# Nanobody mutations against a bacterial ErfK/YbiS/YcfS/YnhG family protein

Target, an ErfK/YbiS/YcfS/YnhG family protein: MQINISFKKQQLDVLGDDGALLASYAVSTALNGPGEQKDSGCTPRGAHIVRAKIGAGAAPYTVFRGRRPTGEIWTPELAAHYPGRDWILTRILWLSGCEPGFNRLGQVDSMQRYIYIHGTPDTELMGVAASHGCVRMRNTDVIALFDLVPVGTPVWLEDDTARD

Starting nanobody: EVQLVESGGGLVQPGGSLTLSCAASGFTFSLNYMAWYRQAPGKKRELVAGIASNGGIRYMDSVKGRFTISRDNAKNSVYLQMNSLRAEDTAVYYCATIDVYLGSADFVWGQGTLVTVSS

Co-folded model of the target and the binder:
């Protein structure tokens, strides 16, 4: 089983071992586009793995900070009190890069940049690049993904934005 | 136990060609990212080419159009076809993968195979 993410399509596909499409979800990657550098706000490219999964059994809309639940549940009312807050909701799939010098080690380490696949508020659009580096999903979709894929699942982030 | 065994290195003239092979065992080859790295004397080890489980490929800029990485999942093997070789391609070439078992992300390297490009 493997995950392909298209920057151009803003779409995450789950493929079986025989290449069959098992699931497809809309995502939102970084507003700043593809990039690996620390503090760039870009979504890193290339080969990754699901290194860790956080939030098993958590209620939908559980708010995370520092990979721990805060005790908050996201609502439009909560969001109105914190109008600039970056929200990490529901589930976290923490990515690790597989390519030393490109997305692993030094200033280009996806895991040390805390690049996640995670849930996001219902008010955010999917299918458009609007994050600060992470791969954002609808909360129902990230639960389904979390339940479908194990730790160690390969993830390919495809920089297809230059292809016409 | 993960094992990677490279072969196919040798002495070749500039403009020549070589095919490197890497036989892999001890893991689910079809699901693993595979790569070729090289290390010239006095230089840091650098990525040459990588191939993901889905067939996604990356080349370093200086080898694009000259080198081709491929994999054969039935034979648990990864290959590097090197064409139009130059003196600066002289290095020990290593096959590499990442061990993802039980949350470990340690790199595993082969013993290397020497490629010498000399007139």
């Amino acid at each position: 089983m493997q995950i392909n993410i298209s920057f151009k399509k803003q779409q995450l596909d789950v493929l079986g071992d025989d290449g069959a499409l098992l699931a497809s979800y809309a995502v939102s990657t970084a507003l700043n586009g593809p990039g690996e550098q620390k503090d760039s706000g870009c979504t890193p490219r290339g080969a990754h793995i699901v290194r860790a999964k956080i939030g098993a059994g958590a209620a939908p809309y559980t708010v995370f900070r520092g990979r721990r639940p805060t005790g908050e549940i996201w609502t439009p009312e909560l969001a109105a009190h914190y109008p600039g807050r970056d929200w990490i909701l529901t589930r976290i799939l923490w990515l690790s890069g597989c390519e030393p010098g490109f997305n692993r080690l030094g200033q280009v380490d996806s895991m040390q940049r805390y690049i996640y696949i995670h849930g996001t508020p219902d008010t955010e659009l999917m299918g458009v690049a609007a994050s600060h580096g992470c791969v954002r999903m609808r909360n129902t979709d990230v639960i389904a993904l979390f339940d479908l894929v194990p730790v160690g699942t390969p993830v390919w982030l495809e920089d297809d934005t230059a292809r016409d | 136990e993960v094992q990677l065994v490279e072969s196919g290195g040798g002495l070749v003239q500039p403009g020549g060609s070589l095919t490197l092979s890497c036989a892999a065992s001890g893991f689910t080859f079809s699901l693993n990212y595979m790569a070729w790295y090289r290390q010239a004397p006095g230089k840091k080890r650098e990525l040459v080419a990588g191939i993901a489980s889905n067939g996604g490929i990356r080349y370093m800029d200086s080898v694009k159009g000259r080198f081709t990485i491929s994999r054969d999942n039935a034979k648990n093997s990864v290959y590097l076809q090197m064409n139009s070789l130059r003196a600066e391609d002289t290095a020990v070439y290593y096959c590499a993968t990442i061990d993802v078992y039980l949350g470990s992300a340690d790199f595993v390297w082969g013993q290397g195979t020497l490629v010498t490009v000399s007139s």

The site spans target strand residues, including Q2, N4, A47, I49, R51 and W156, and a loop carrying C98, E99, P100, F102 and R104. The binder's CDR2 lies by the Q2 and W156 side, CDR3 covers I49 and part of the loop, and CDR1 sits between them. Numbering is sequential along each chain, rather than by an antibody scheme.

All structures and binding changes here are computed predictions, unconfirmed by measurement. Each step mutates the parent, the best design so far.

## Step 1: S53→L

By the model's reckoning, S53→L gives a weaker binder than the parent. In CDR2, S53 hydrogen-bonds to target Q2. The variant has no reliable placement, but leucine's side chain cannot make that bond, which may explain the loss. Serine stays.

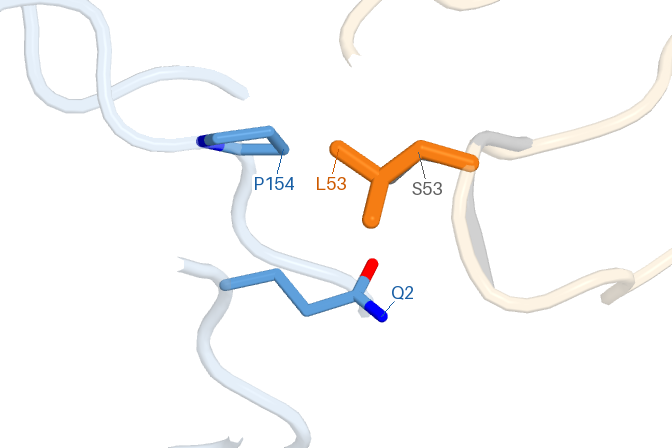
S53→L laid onto the parent's pose near target Q2 and P154, with the old side chain gray, the new one orange and target residues blue. The close-ups each come from a single predicted structure, whose polar contacts are dashed; the text follows the consensus of the predictions, so the two can differ.

## Step 2: I98→A

I98→A appears to impair predicted binding. I98 of CDR3 rests against target C98. Alanine is probably too short to fill that space, though the variant's pose is uncertain. The mutation is dropped.

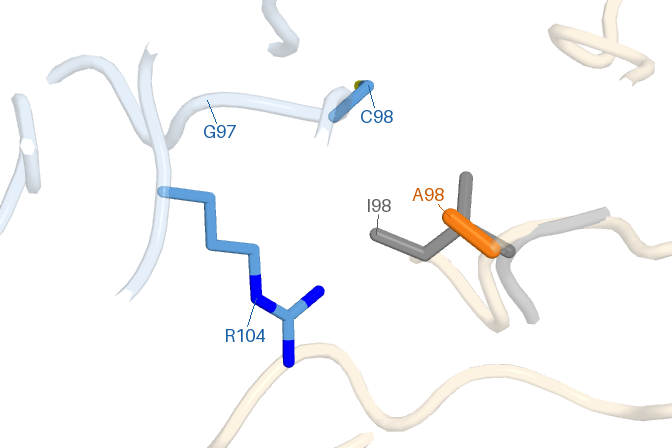
I98→A beside target G97, C98 and R104.

## Step 3: S53→I and L102→G

Relative to the parent, this pair makes a poorer predicted binder and is set aside. Isoleucine removes the hydroxyl that bonds to target Q2, whereas CDR3's L102 has no stable contact to lose. That points toward position 53, although the model cannot place the variant with confidence.

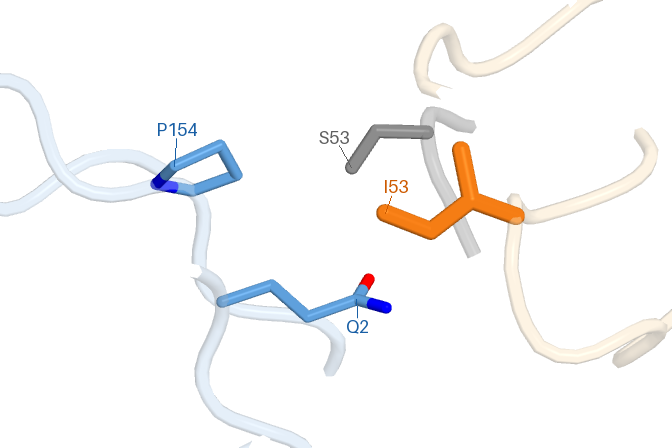
S53→I near target Q2 and P154.

## Step 4: S53→I and I98→A

This variant is predicted to bind worse, and the parent stands. No dependable pose emerges. Losing the hydrogen bond to target Q2 and the bulk against target C98 could both contribute.

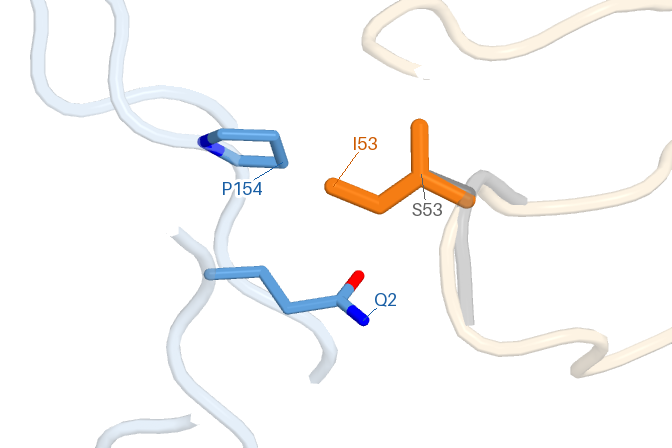
S53→I overlaid on the parent's pose, with target Q2 and P154.

## Step 5: I98→A and S104→N

The computed outlook for this pair is likely negative, and neither mutation is kept. Binder S104 has no consistent partner, so shortening the side chain against target C98 is the likelier cause. The geometry is too uncertain to clear asparagine.

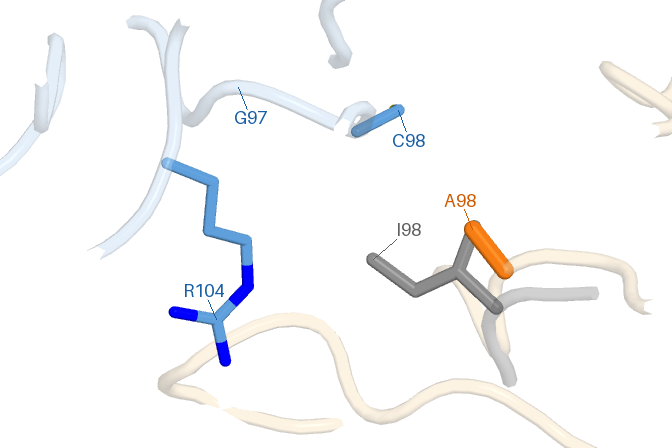
I98→A with target G97, C98 and R104.

## Step 6: Y33→D and I98→M

The model rates this variant weaker than the parent, which is retained. Binder Y33 lies against target A47, C98 and E99. Aspartate removes the ring and could repel E99, while methionine puts a more flexible chain by C98. Without a trustworthy pose, both explanations are tentative.

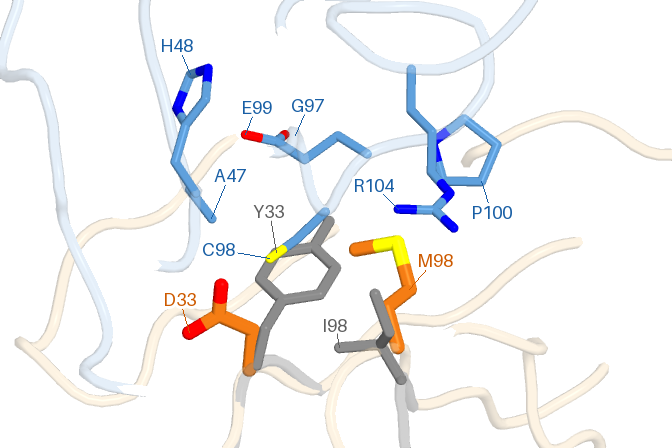
Y33→D and I98→M laid onto the parent's pose, near target A47, C98, E99 and P100.

## Step 7: G56→Y and R58→W

Together these CDR2 mutations appear to impair modelled binding and are discarded. Binder R58 forms a salt bridge with target E99 and leans on target F102, while G56 only grazes target W156. The variant's placement is unresolved; lost charge or crowding by the new rings could be responsible.

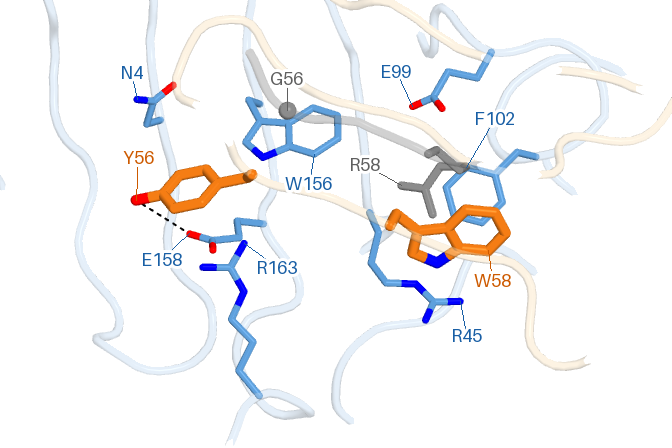
G56→Y and R58→W among target N4, E99, F102 and W156.

## Step 8: N54→Y and A105→E

This pair yields a poorer predicted binder, leaving the parent unchanged. Binder N54 hydrogen-bonds to target N4, makes a backbone bond with Q2 and touches W156. Binder A105 makes a backbone bond with target R104. Tyrosine may not fit asparagine's polar niche, but no firm pose shows which mutation is at fault.

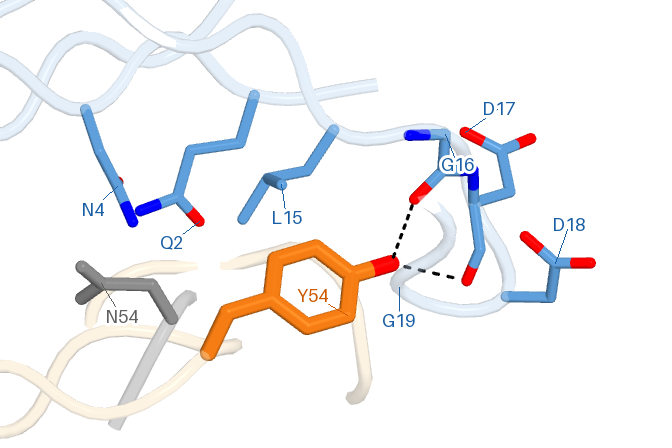
N54→Y near target Q2, N4, L15 and D17.

## Step 9: I98→V and A105→F

This variant is predicted to bind far better and becomes the parent. V98 still meets target C98, so a smaller branched side chain seems sufficient. F105 keeps the backbone bond with target R104 and lays its ring against target I49 and R51. Burying that surface plausibly drives the gain, though neither mutation is tested alone.

Elsewhere, binder L31 now touches target D17, Y33 hydrogen-bonds to target E99, and framework Y37 bonds to the backbone of target P100. Binder G103 loses its backbone bond with target R51.

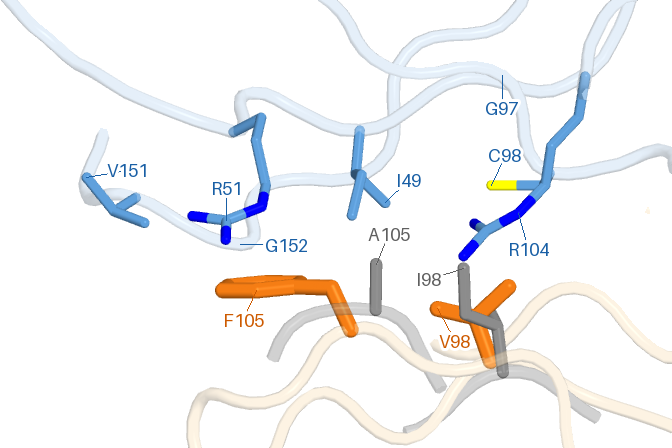
I98→V and A105→F with target I49, R51, C98 and R104.

## Step 10: R58→E and F105→D

The predicted outlook is strongly negative, and the pair is rejected. In the parent, R58 pairs with target E99 and contacts target F102 and W156. Glutamate would turn that attraction into repulsion, while aspartate at 105 removes the ring covering target I49 and R51. Either could explain why the model finds no convincing pose.

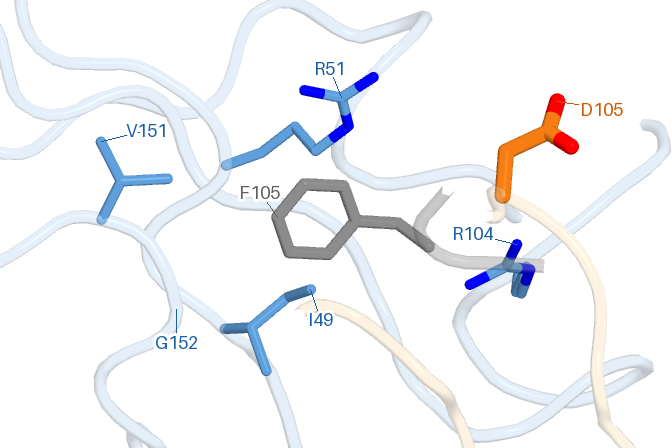
F105→D superimposed on the parent's pose, near target I49, R51 and R104.

## Step 11: A52→S and R58→G

By the model's reckoning, this variant is far weaker, so the parent remains. Serine adds polarity where CDR2's A52 meets target W156, and glycine deletes the side chain bridging to target E99. The pose is uncertain. Every R58 replacement so far fares badly, though always alongside another mutation.

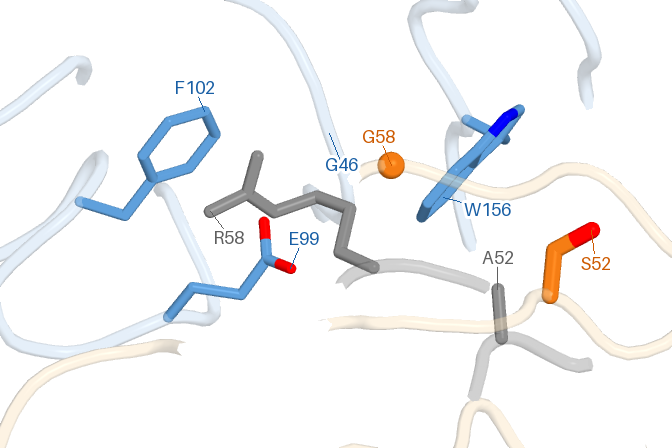
A52→S and R58→G near target E99, F102 and W156.

## Step 12: L102→G

L102→G appears to improve predicted binding and is carried forward. Neither residue holds a lasting target contact, so direct contacts do not explain the gain. Nearby, binder V100 newly reaches target G152, suggesting that glycine lets CDR3 settle differently. This also supports blaming S53→I in step 3, albeit on a different parent.

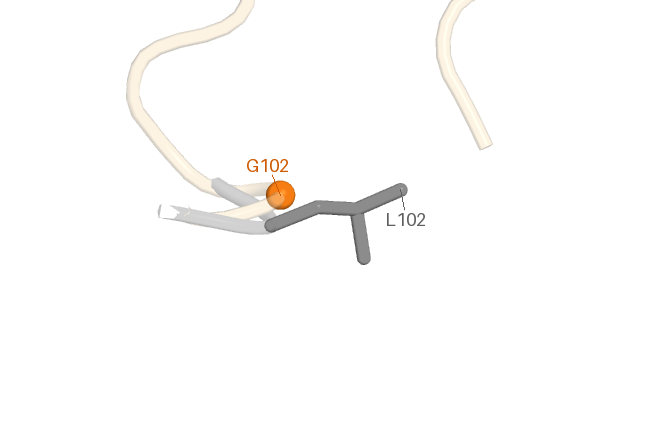
L102→G, with no target residue close enough to draw.

## Step 13: Y33→F and F107→I

Relative to the parent, this pair makes a better predicted binder, and both mutations are kept. F33 gives up the hydrogen bond to target E99 and the contact with C98, stays against A47 and E99, and gains W156. In CDR3, I107 retains target P100 and adds R104. The new packing may outweigh the lost bond, but the credit cannot be divided.

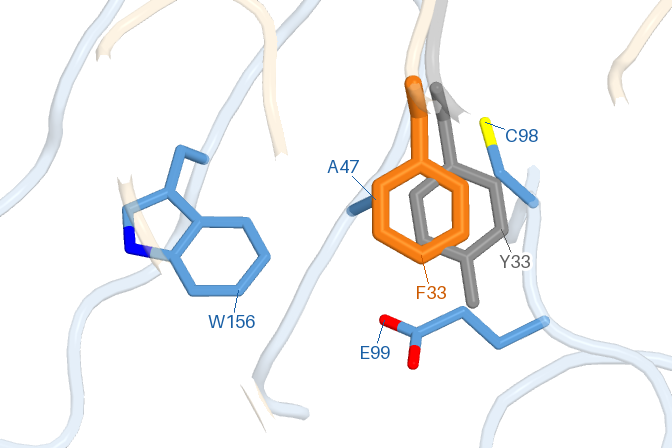
Y33→F among target A47, C98, E99 and W156.

## Step 14: G56→W and F105→Y

This variant is expected to bind far worse and is dropped. W56 reaches target N4, W156 and E158, where glycine only brushes W156, and Y105 preserves phenylalanine's contacts. However, binder N54 loses target W156, and binder L31 loses target D17. Tryptophan may displace neighbouring residues, or the tyrosine hydroxyl may be costly to bury.

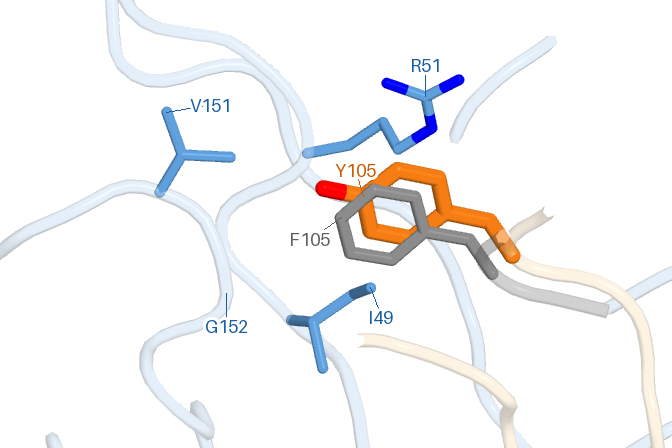
F105→Y beside target I49, R51, V151 and G152.

## Step 15: I107→W

The computed outlook for I107→W is strongly negative, so isoleucine stays. Tryptophan keeps target P100 but trades R104 for C98, and binder F33 loses target W156. The large ring probably shifts the surrounding packing.

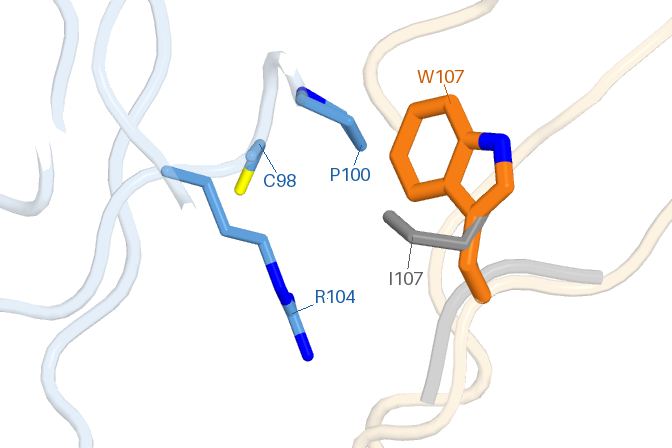
I107→W near target C98, P100 and R104.

## The resulting design

The best design comes from step 13 and carries Y33→F, I98→V, L102→G, A105→F and F107→I. It is predicted to bind far better than the start, with a confidently modelled interface.

Final sequence: EVQLVESGGGLVQPGGSLTLSCAASGFTFSLNFMAWYRQAPGKKRELVAGIASNGGIRYMDSVKGRFTISRDNAKNSVYLQMNSLRAEDTAVYYCATVDVYGGSFDIVWGQGTLVTVSS

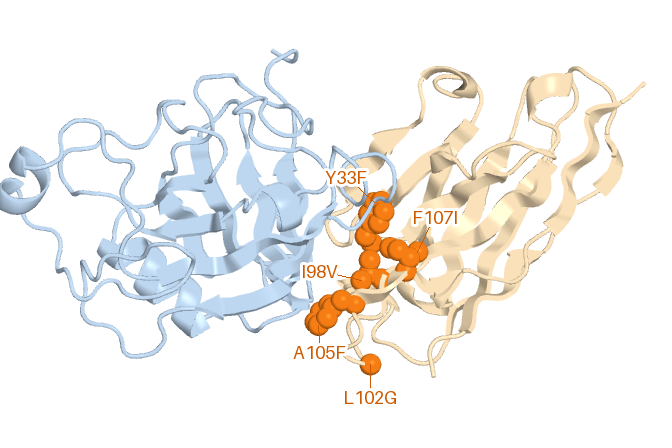
The final complex, with the target pale blue, the binder pale orange and side chains that differ from the start as orange spheres.

## What this target wants

The predictions favor nonpolar binder side chains of well-matched size: phenylalanine at 105 over target I49 and R51, phenylalanine at 33 by target A47 and W156, valine at 98 against target C98, and isoleucine at 107 against target P100 and R104. Glycine at 102 seems to help indirectly.

In CDR2, they favor keeping A52 against target W156, the small polar S53 and N54 for target Q2 and N4, and the positive R58 opposite target E99.

They disfavor a bulky nonpolar residue at binder position 53, alanine at 98 and tryptophan at 107. Acids at 33, 58 or 105 and large rings at 54 or 56 also look unfavorable, though that evidence comes only from paired mutations.